# Substitutions in a nanobody against a HigA antidote protein

The target is a HigA family addiction module antidote protein from Pseudomonadota.

Target sequence: MSKSQTTTKGHLTTRTVRRIRPHPGEVLREECLLPLGMSARQLAQILGVPHNRISDLAREKRAMTADTALRLAQHLGTTAQFWLNLQTSHDLSKAEAATDYSRIPRRAA

Starting nanobody, numbered sequentially rather than by an antibody scheme: DVQLVESGGGLVQPGGSLRLSCAASGFTFSTYTMGWFRQAPGKEREFIGAISKSGGYTYYEVSEKGRFTISRDNSKNTLYLQMNSLRPEDTAVYYCAAAKSVVFLFRADYWGQGTLVTVSS

All structures and effects on binding are computed rather than measured, and may be mistaken.

## S101→I

The starting nanobody is the first reference. Its S101, in CDR3, touches target E31 and hydrogen-bonds to that residue's backbone. Prediction places S101→I below the reference. Isoleucine reaches target P35 and L36, but the binder shifts, its F104 leaving P35 and its F106 leaving target G77. The added nonpolar contact apparently cannot offset these losses and the missing hydrogen bond.

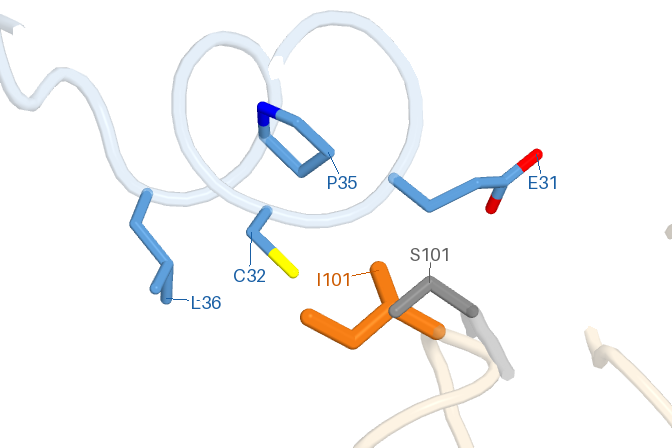
S101→I beside target E31, P35 and L36, with the old side chain gray, the new one orange and target residues blue. Only one of the repeated predictions is pictured each time, with dashes for its possible hydrogen bonds; the text follows the consensus of the predictions, so the two can differ.

## S101→R and V102→L

This design replaces both S101 and its CDR3 neighbor V102, which rests against target E31 and F82. It should bind less avidly than the reference. R101 touches target E31 and P35 without serine's hydrogen bond, while L102 keeps valine's partners and bonds to E31 through its backbone. Neither substitution can be blamed separately.

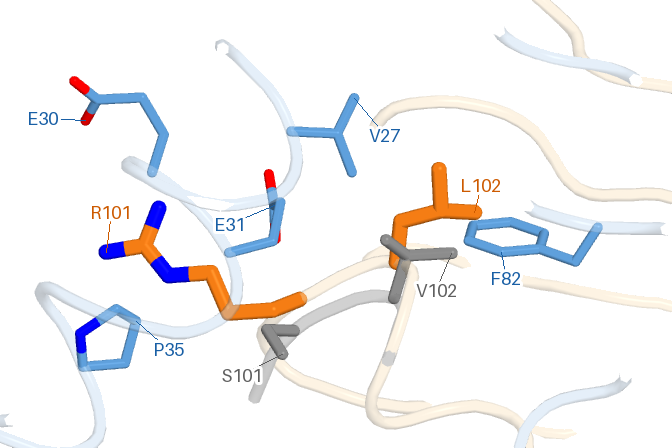
S101→R and V102→L near target E31, P35 and F82.

## F106→Q

In CDR3, F106 lies against target G77 and T78. With F106→Q included, the binder is expected to underperform the reference. No reliable placement emerges for this design, so its contacts are unknown. A flexible, polar amide may be a poor replacement for a broad aromatic face.

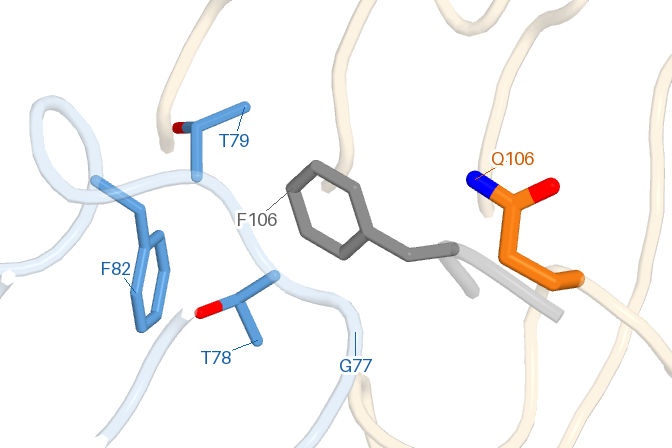
F106→Q with target G77, T78, T79 and F82.

## T33→S

T33→S removes a methyl group from a CDR1 residue with no consistent target contact. In silico, affinity improves over the reference. S33 only grazes target E31, but the binder resettles, with Y57 hydrogen-bonding to target E26 and Y59 meeting target V27. The benefit therefore seems indirect. This design becomes the reference.

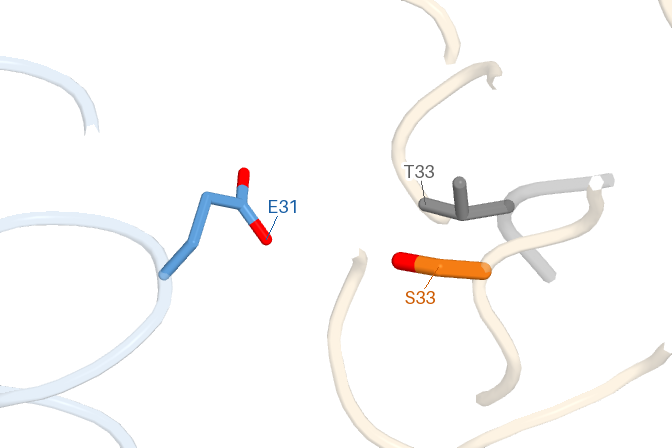
T33→S near target E31.

## V102→L

Binder V102 now touches target E31 and F82 and bonds to E31 through its backbone. Modelling places V102→L about level with the reference, which is retained. Leucine keeps the E31 interactions but loses F82. In the shifted complex, binder Y59 trades target V27 for N85, and binder Y57 releases target E26. These changes may roughly cancel.

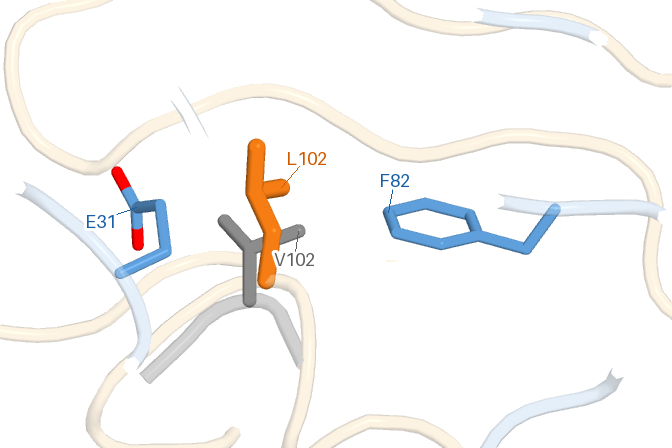
V102→L with target E31 and F82.

## V102→R

V102→R puts a positive charge in place of the same valine, beside target E31 and F82. This binder should bind less avidly than the reference. Arginine forms a salt bridge with E31, and the other contacts change much as with leucine. The cost of stripping water from the charges may exceed what their pairing returns.

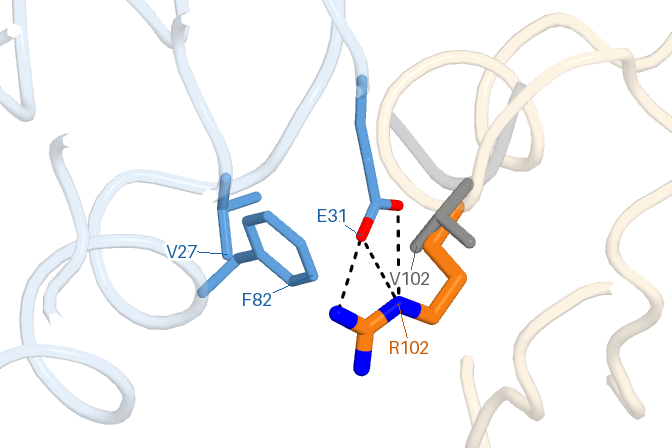
V102→R with target V27, E31 and F82.

## T58→Q

In CDR2, T58 hydrogen-bonds through its backbone to target R21. With T58→Q, the binder is predicted to track the reference closely. The bond persists, as expected of a main-chain interaction, and a new contact between binder E61 and target Q81 brings no evident benefit. The substitution is not kept.

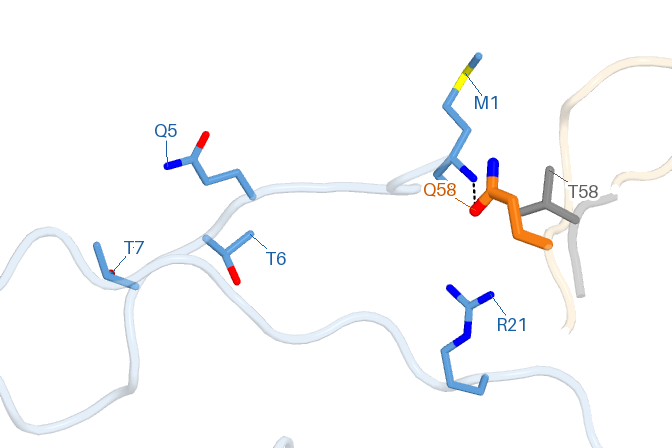
T58→Q near target T6, T7 and R21.

## V103→H

V103, in CDR3, nestles among target E31, C32, T78, F82 and W83. The computed affinity of V103→H falls far below that of the reference, and no dependable bound arrangement is found. This largely nonpolar pocket probably cannot accommodate a bigger, more polar ring.

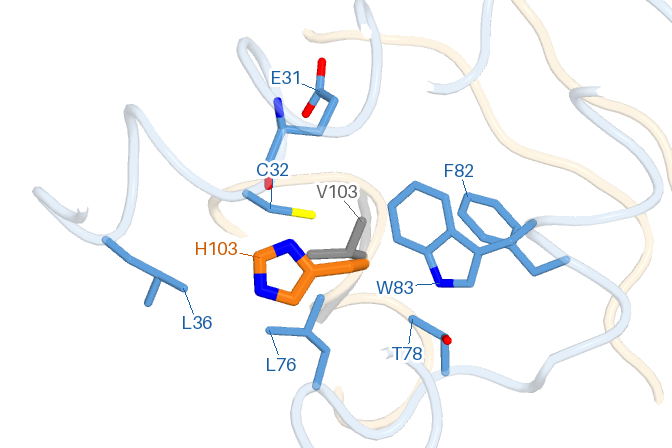
V103→H among target E31, C32, T78, F82 and W83.

## V102→L and F106→W

Two CDR3 side chains grow here: V102, which touches target E31 and F82, and F106, which covers target G77, T78 and F82. Prediction places the pair above the reference. W106 extends to target T79 and the binder shifts, Y59 exchanging target V27 for N85 while L102 and V103 lose F82. Since V102→L alone is about neutral, the larger ring probably supplies the gain. Both substitutions enter the reference.

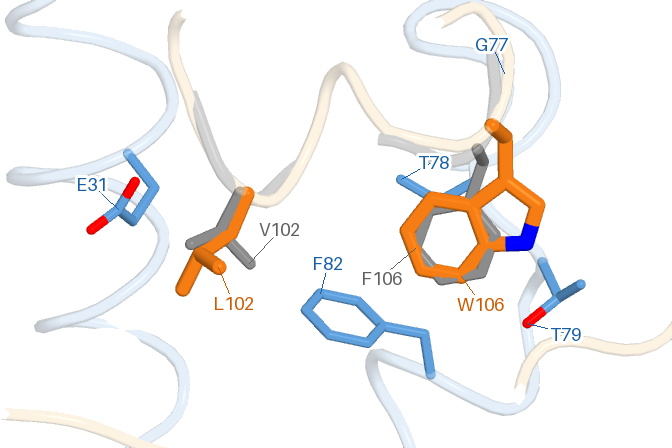
V102→L and F106→W with target E31, G77, T78, T79 and F82.

## Y57→L and S101→N

Y57, in CDR2, now contacts target P22, while binder S101 touches target P35 and hydrogen-bonds to the backbone and side chain of E31. With Y57→L and S101→N, the binder should bind less avidly than the reference. L57 only brushes the target, and N101 keeps P35 alone. Binder L102 also loses its bond to E31, so weaker anchoring there may contribute, though the substitutions cannot be separated.

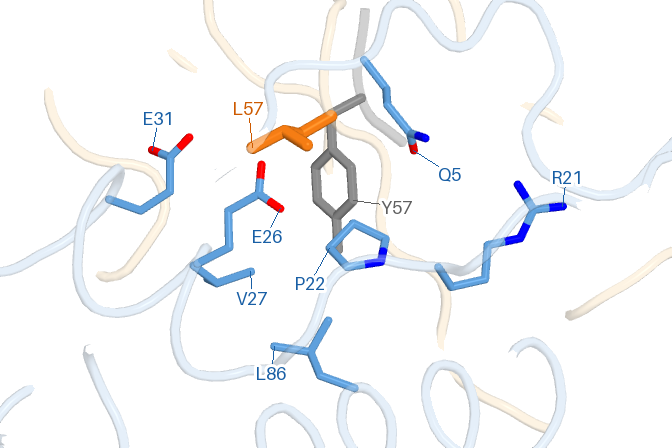
Y57→L near target P22, E26 and E31.

## T58→S and Y59→W

In CDR2, the T58 backbone bonds to target R21, and Y59 lies along target F82, N85 and L86, hydrogen-bonding to N85. A binder carrying T58→S and Y59→W is expected to underperform the reference. S58 scarcely reaches R21, and W59 meets target V27, F82 and L86 in a shifted complex. The lost hydrogen bonds plausibly account for the pair's decline.

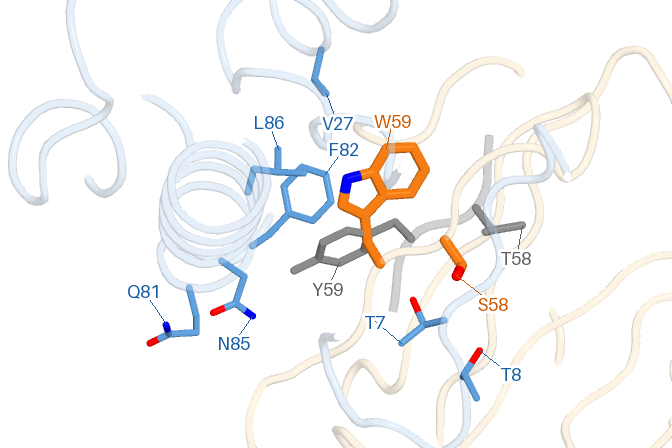
T58→S and Y59→W with target V27, F82, N85 and L86.

## S101→R and W106→F

This design replaces binder S101, bonded to target E31, and W106, which spans target G77, T78, T79 and F82. In silico, affinity declines sharply relative to the reference. R101 touches target E31 and P35 without hydrogen bonding, F106 misses T79, and binder L102 no longer rests against E31. Weakening both sites together may explain the size of the drop.

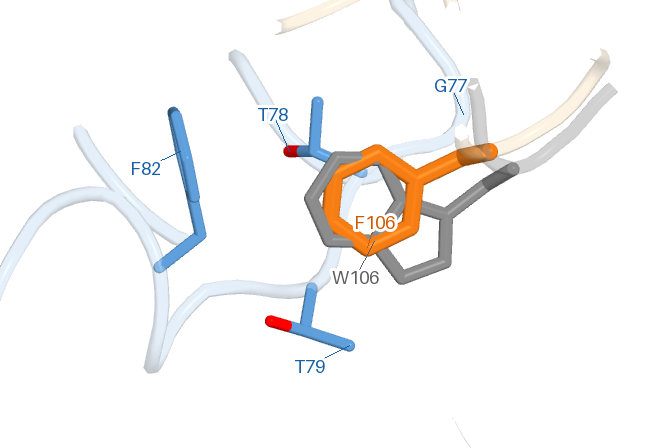
W106→F with target G77, T78, T79 and F82.

## Y57→E and S101→R

Here S101→R, at the serine bonded to target E31, accompanies Y57→E, at the tyrosine touching target P22. Modelling places the design about level with the reference, which stands. E57 forms salt bridges with target R19 and R21, while R101 touches only target P35. Binder Y59 leaves target F82 and N85, but binder Y60 and E61 bond to N85 and T79, respectively. The new polar interactions may compensate for those lost.

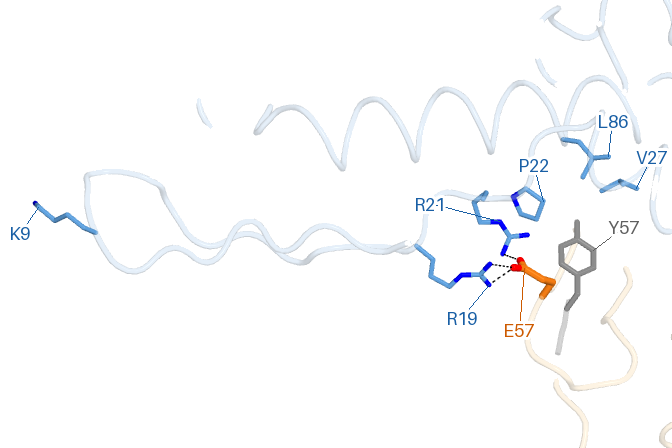
Y57→E near target R19, R21 and P22.

## S101→I with S33, L102 and W106

S101→I now enters a background in which the serine touches target P35 and bonds to E31. This binder should bind more avidly than the reference. I101 contacts target P35 and L36, and framework F47 meets target F82. Binder Y59 leaves target N85 for V27 and a hydrogen bond to E31, while the L102 backbone loses its own. Isoleucine is unfavorable in the starting nanobody, so its benefit probably depends on how the surrounding residues settle. This design becomes the reference.

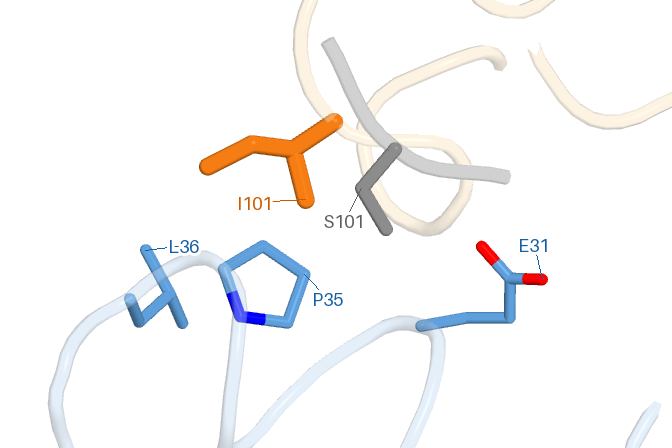
S101→I with target E31, P35 and L36.

## W106→F

W106→F alone shrinks the binder ring covering target G77, T78, T79 and F82. With it, the binder is predicted to fall short of the reference. Phenylalanine loses G77, and binder V103 slips away from T78, supporting the inference that this surface rewards the broader ring.

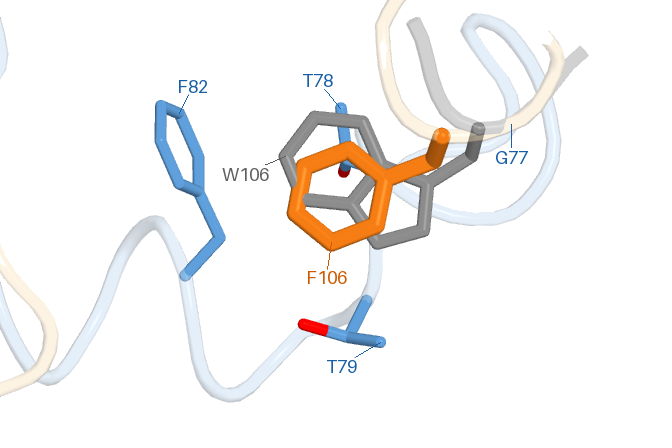
W106→F beside target G77, T78, T79 and F82.

## I101→L and L102→D

In CDR3, I101 touches target P35 and L36, and L102 touches target E31. With I101→L and L102→D, computed affinity drops far below that of the reference. The binder cannot be placed with confidence. Repulsion between aspartate and E31 is a plausible cause, but the altered branching at position 101 could also contribute.

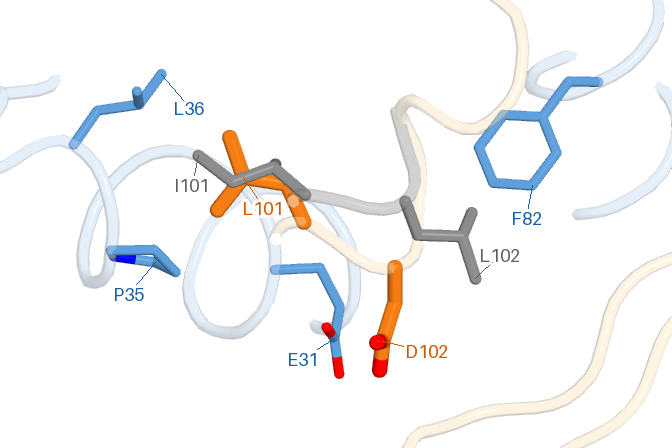
I101→L and L102→D with target E31, P35, L36 and F82.

## G55→N and W106→L

G55, in CDR2, only skims target T8, whereas binder W106 covers target G77 through T79 and F82. Prediction places G55→N with W106→L far below the reference. N55 grazes target E31 and binder S52 bonds to it, but L106 retains only T78. Lost aromatic coverage is the likelier cause, although this design does not isolate it.

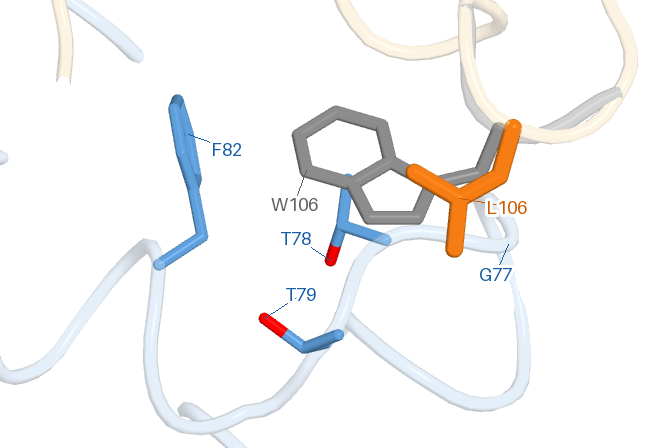
W106→L with target G77, T78, T79 and F82.

## Y57→N

Binder Y57 now leans on target E26. With Y57→N, the binder should bind about as avidly as the reference. The complex shifts and asparagine makes only glancing contact with target E31, suggesting that the tyrosine contributes little here. The reference is unchanged.

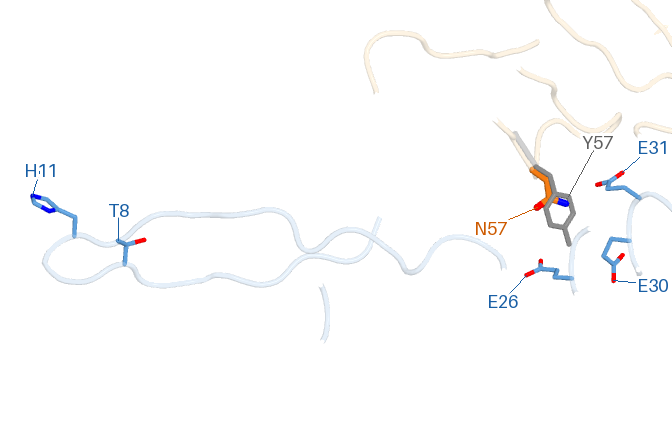
Y57→N near target E26, E30 and E31.

## W106→R

W106→R puts a charged side chain in place of the binder ring over target G77, T78, T79 and F82. The design is expected to underperform the reference by a wide margin. Arginine hardly reaches G77 through T79 and loses F82, while binder Y59 loses its bond to target E31. This uncharged patch probably offers arginine little in return for the lost packing.

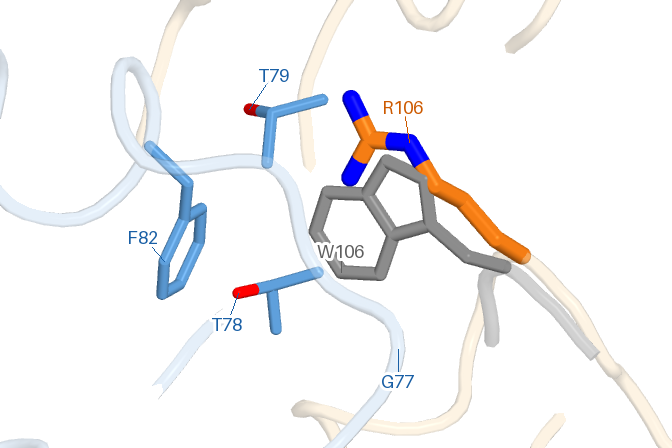
W106→R with target G77, T78, T79 and F82.

## The resulting design and the target's preferences

The best design carries T33→S, S101→I, V102→L and F106→W. It is predicted to bind far better than the starting nanobody, and its interface is modelled with confidence.

Final sequence: DVQLVESGGGLVQPGGSLRLSCAASGFTFSTYSMGWFRQAPGKEREFIGAISKSGGYTYYEVSEKGRFTISRDNSKNTLYLQMNSLRPEDTAVYYCAAAKILVFLWRADYWGQGTLVTVSS

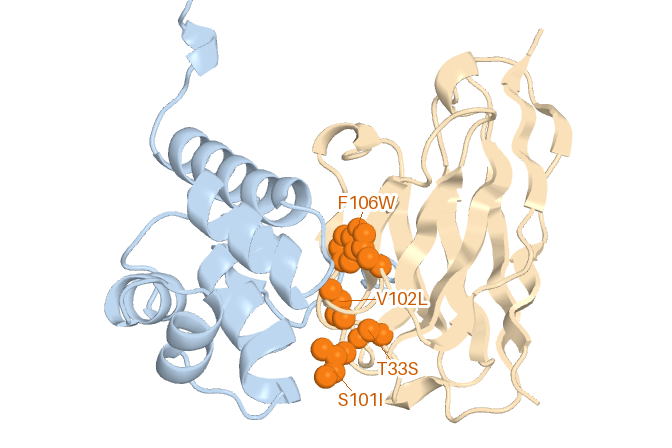
The final complex, with the target pale blue, the binder pale orange and the side chains that differ from the start as orange spheres.

The predictions favor a hydrophobic CDR3. Position 106 is best served by tryptophan across target G77 through T79 and F82, and position 103 by a compact valine beside target C32, L76, T78 and W83. Isoleucine at 101 suits target P35 and L36, although its benefit appears only in the background carrying S33, L102 and W106. Position 102 accepts valine or leucine next to target E31.

Outside CDR3, the predictions favor serine at 33, apparently for how it seats the binder, and support keeping Y59, which combines nonpolar contact with a hydrogen bond to target E31. Positions 57 and 58 tolerate some polar replacements. The choices to avoid are histidine at 103, a smaller ring or a nonaromatic side chain at 106, and probably either charge at 102, even where a salt bridge can form.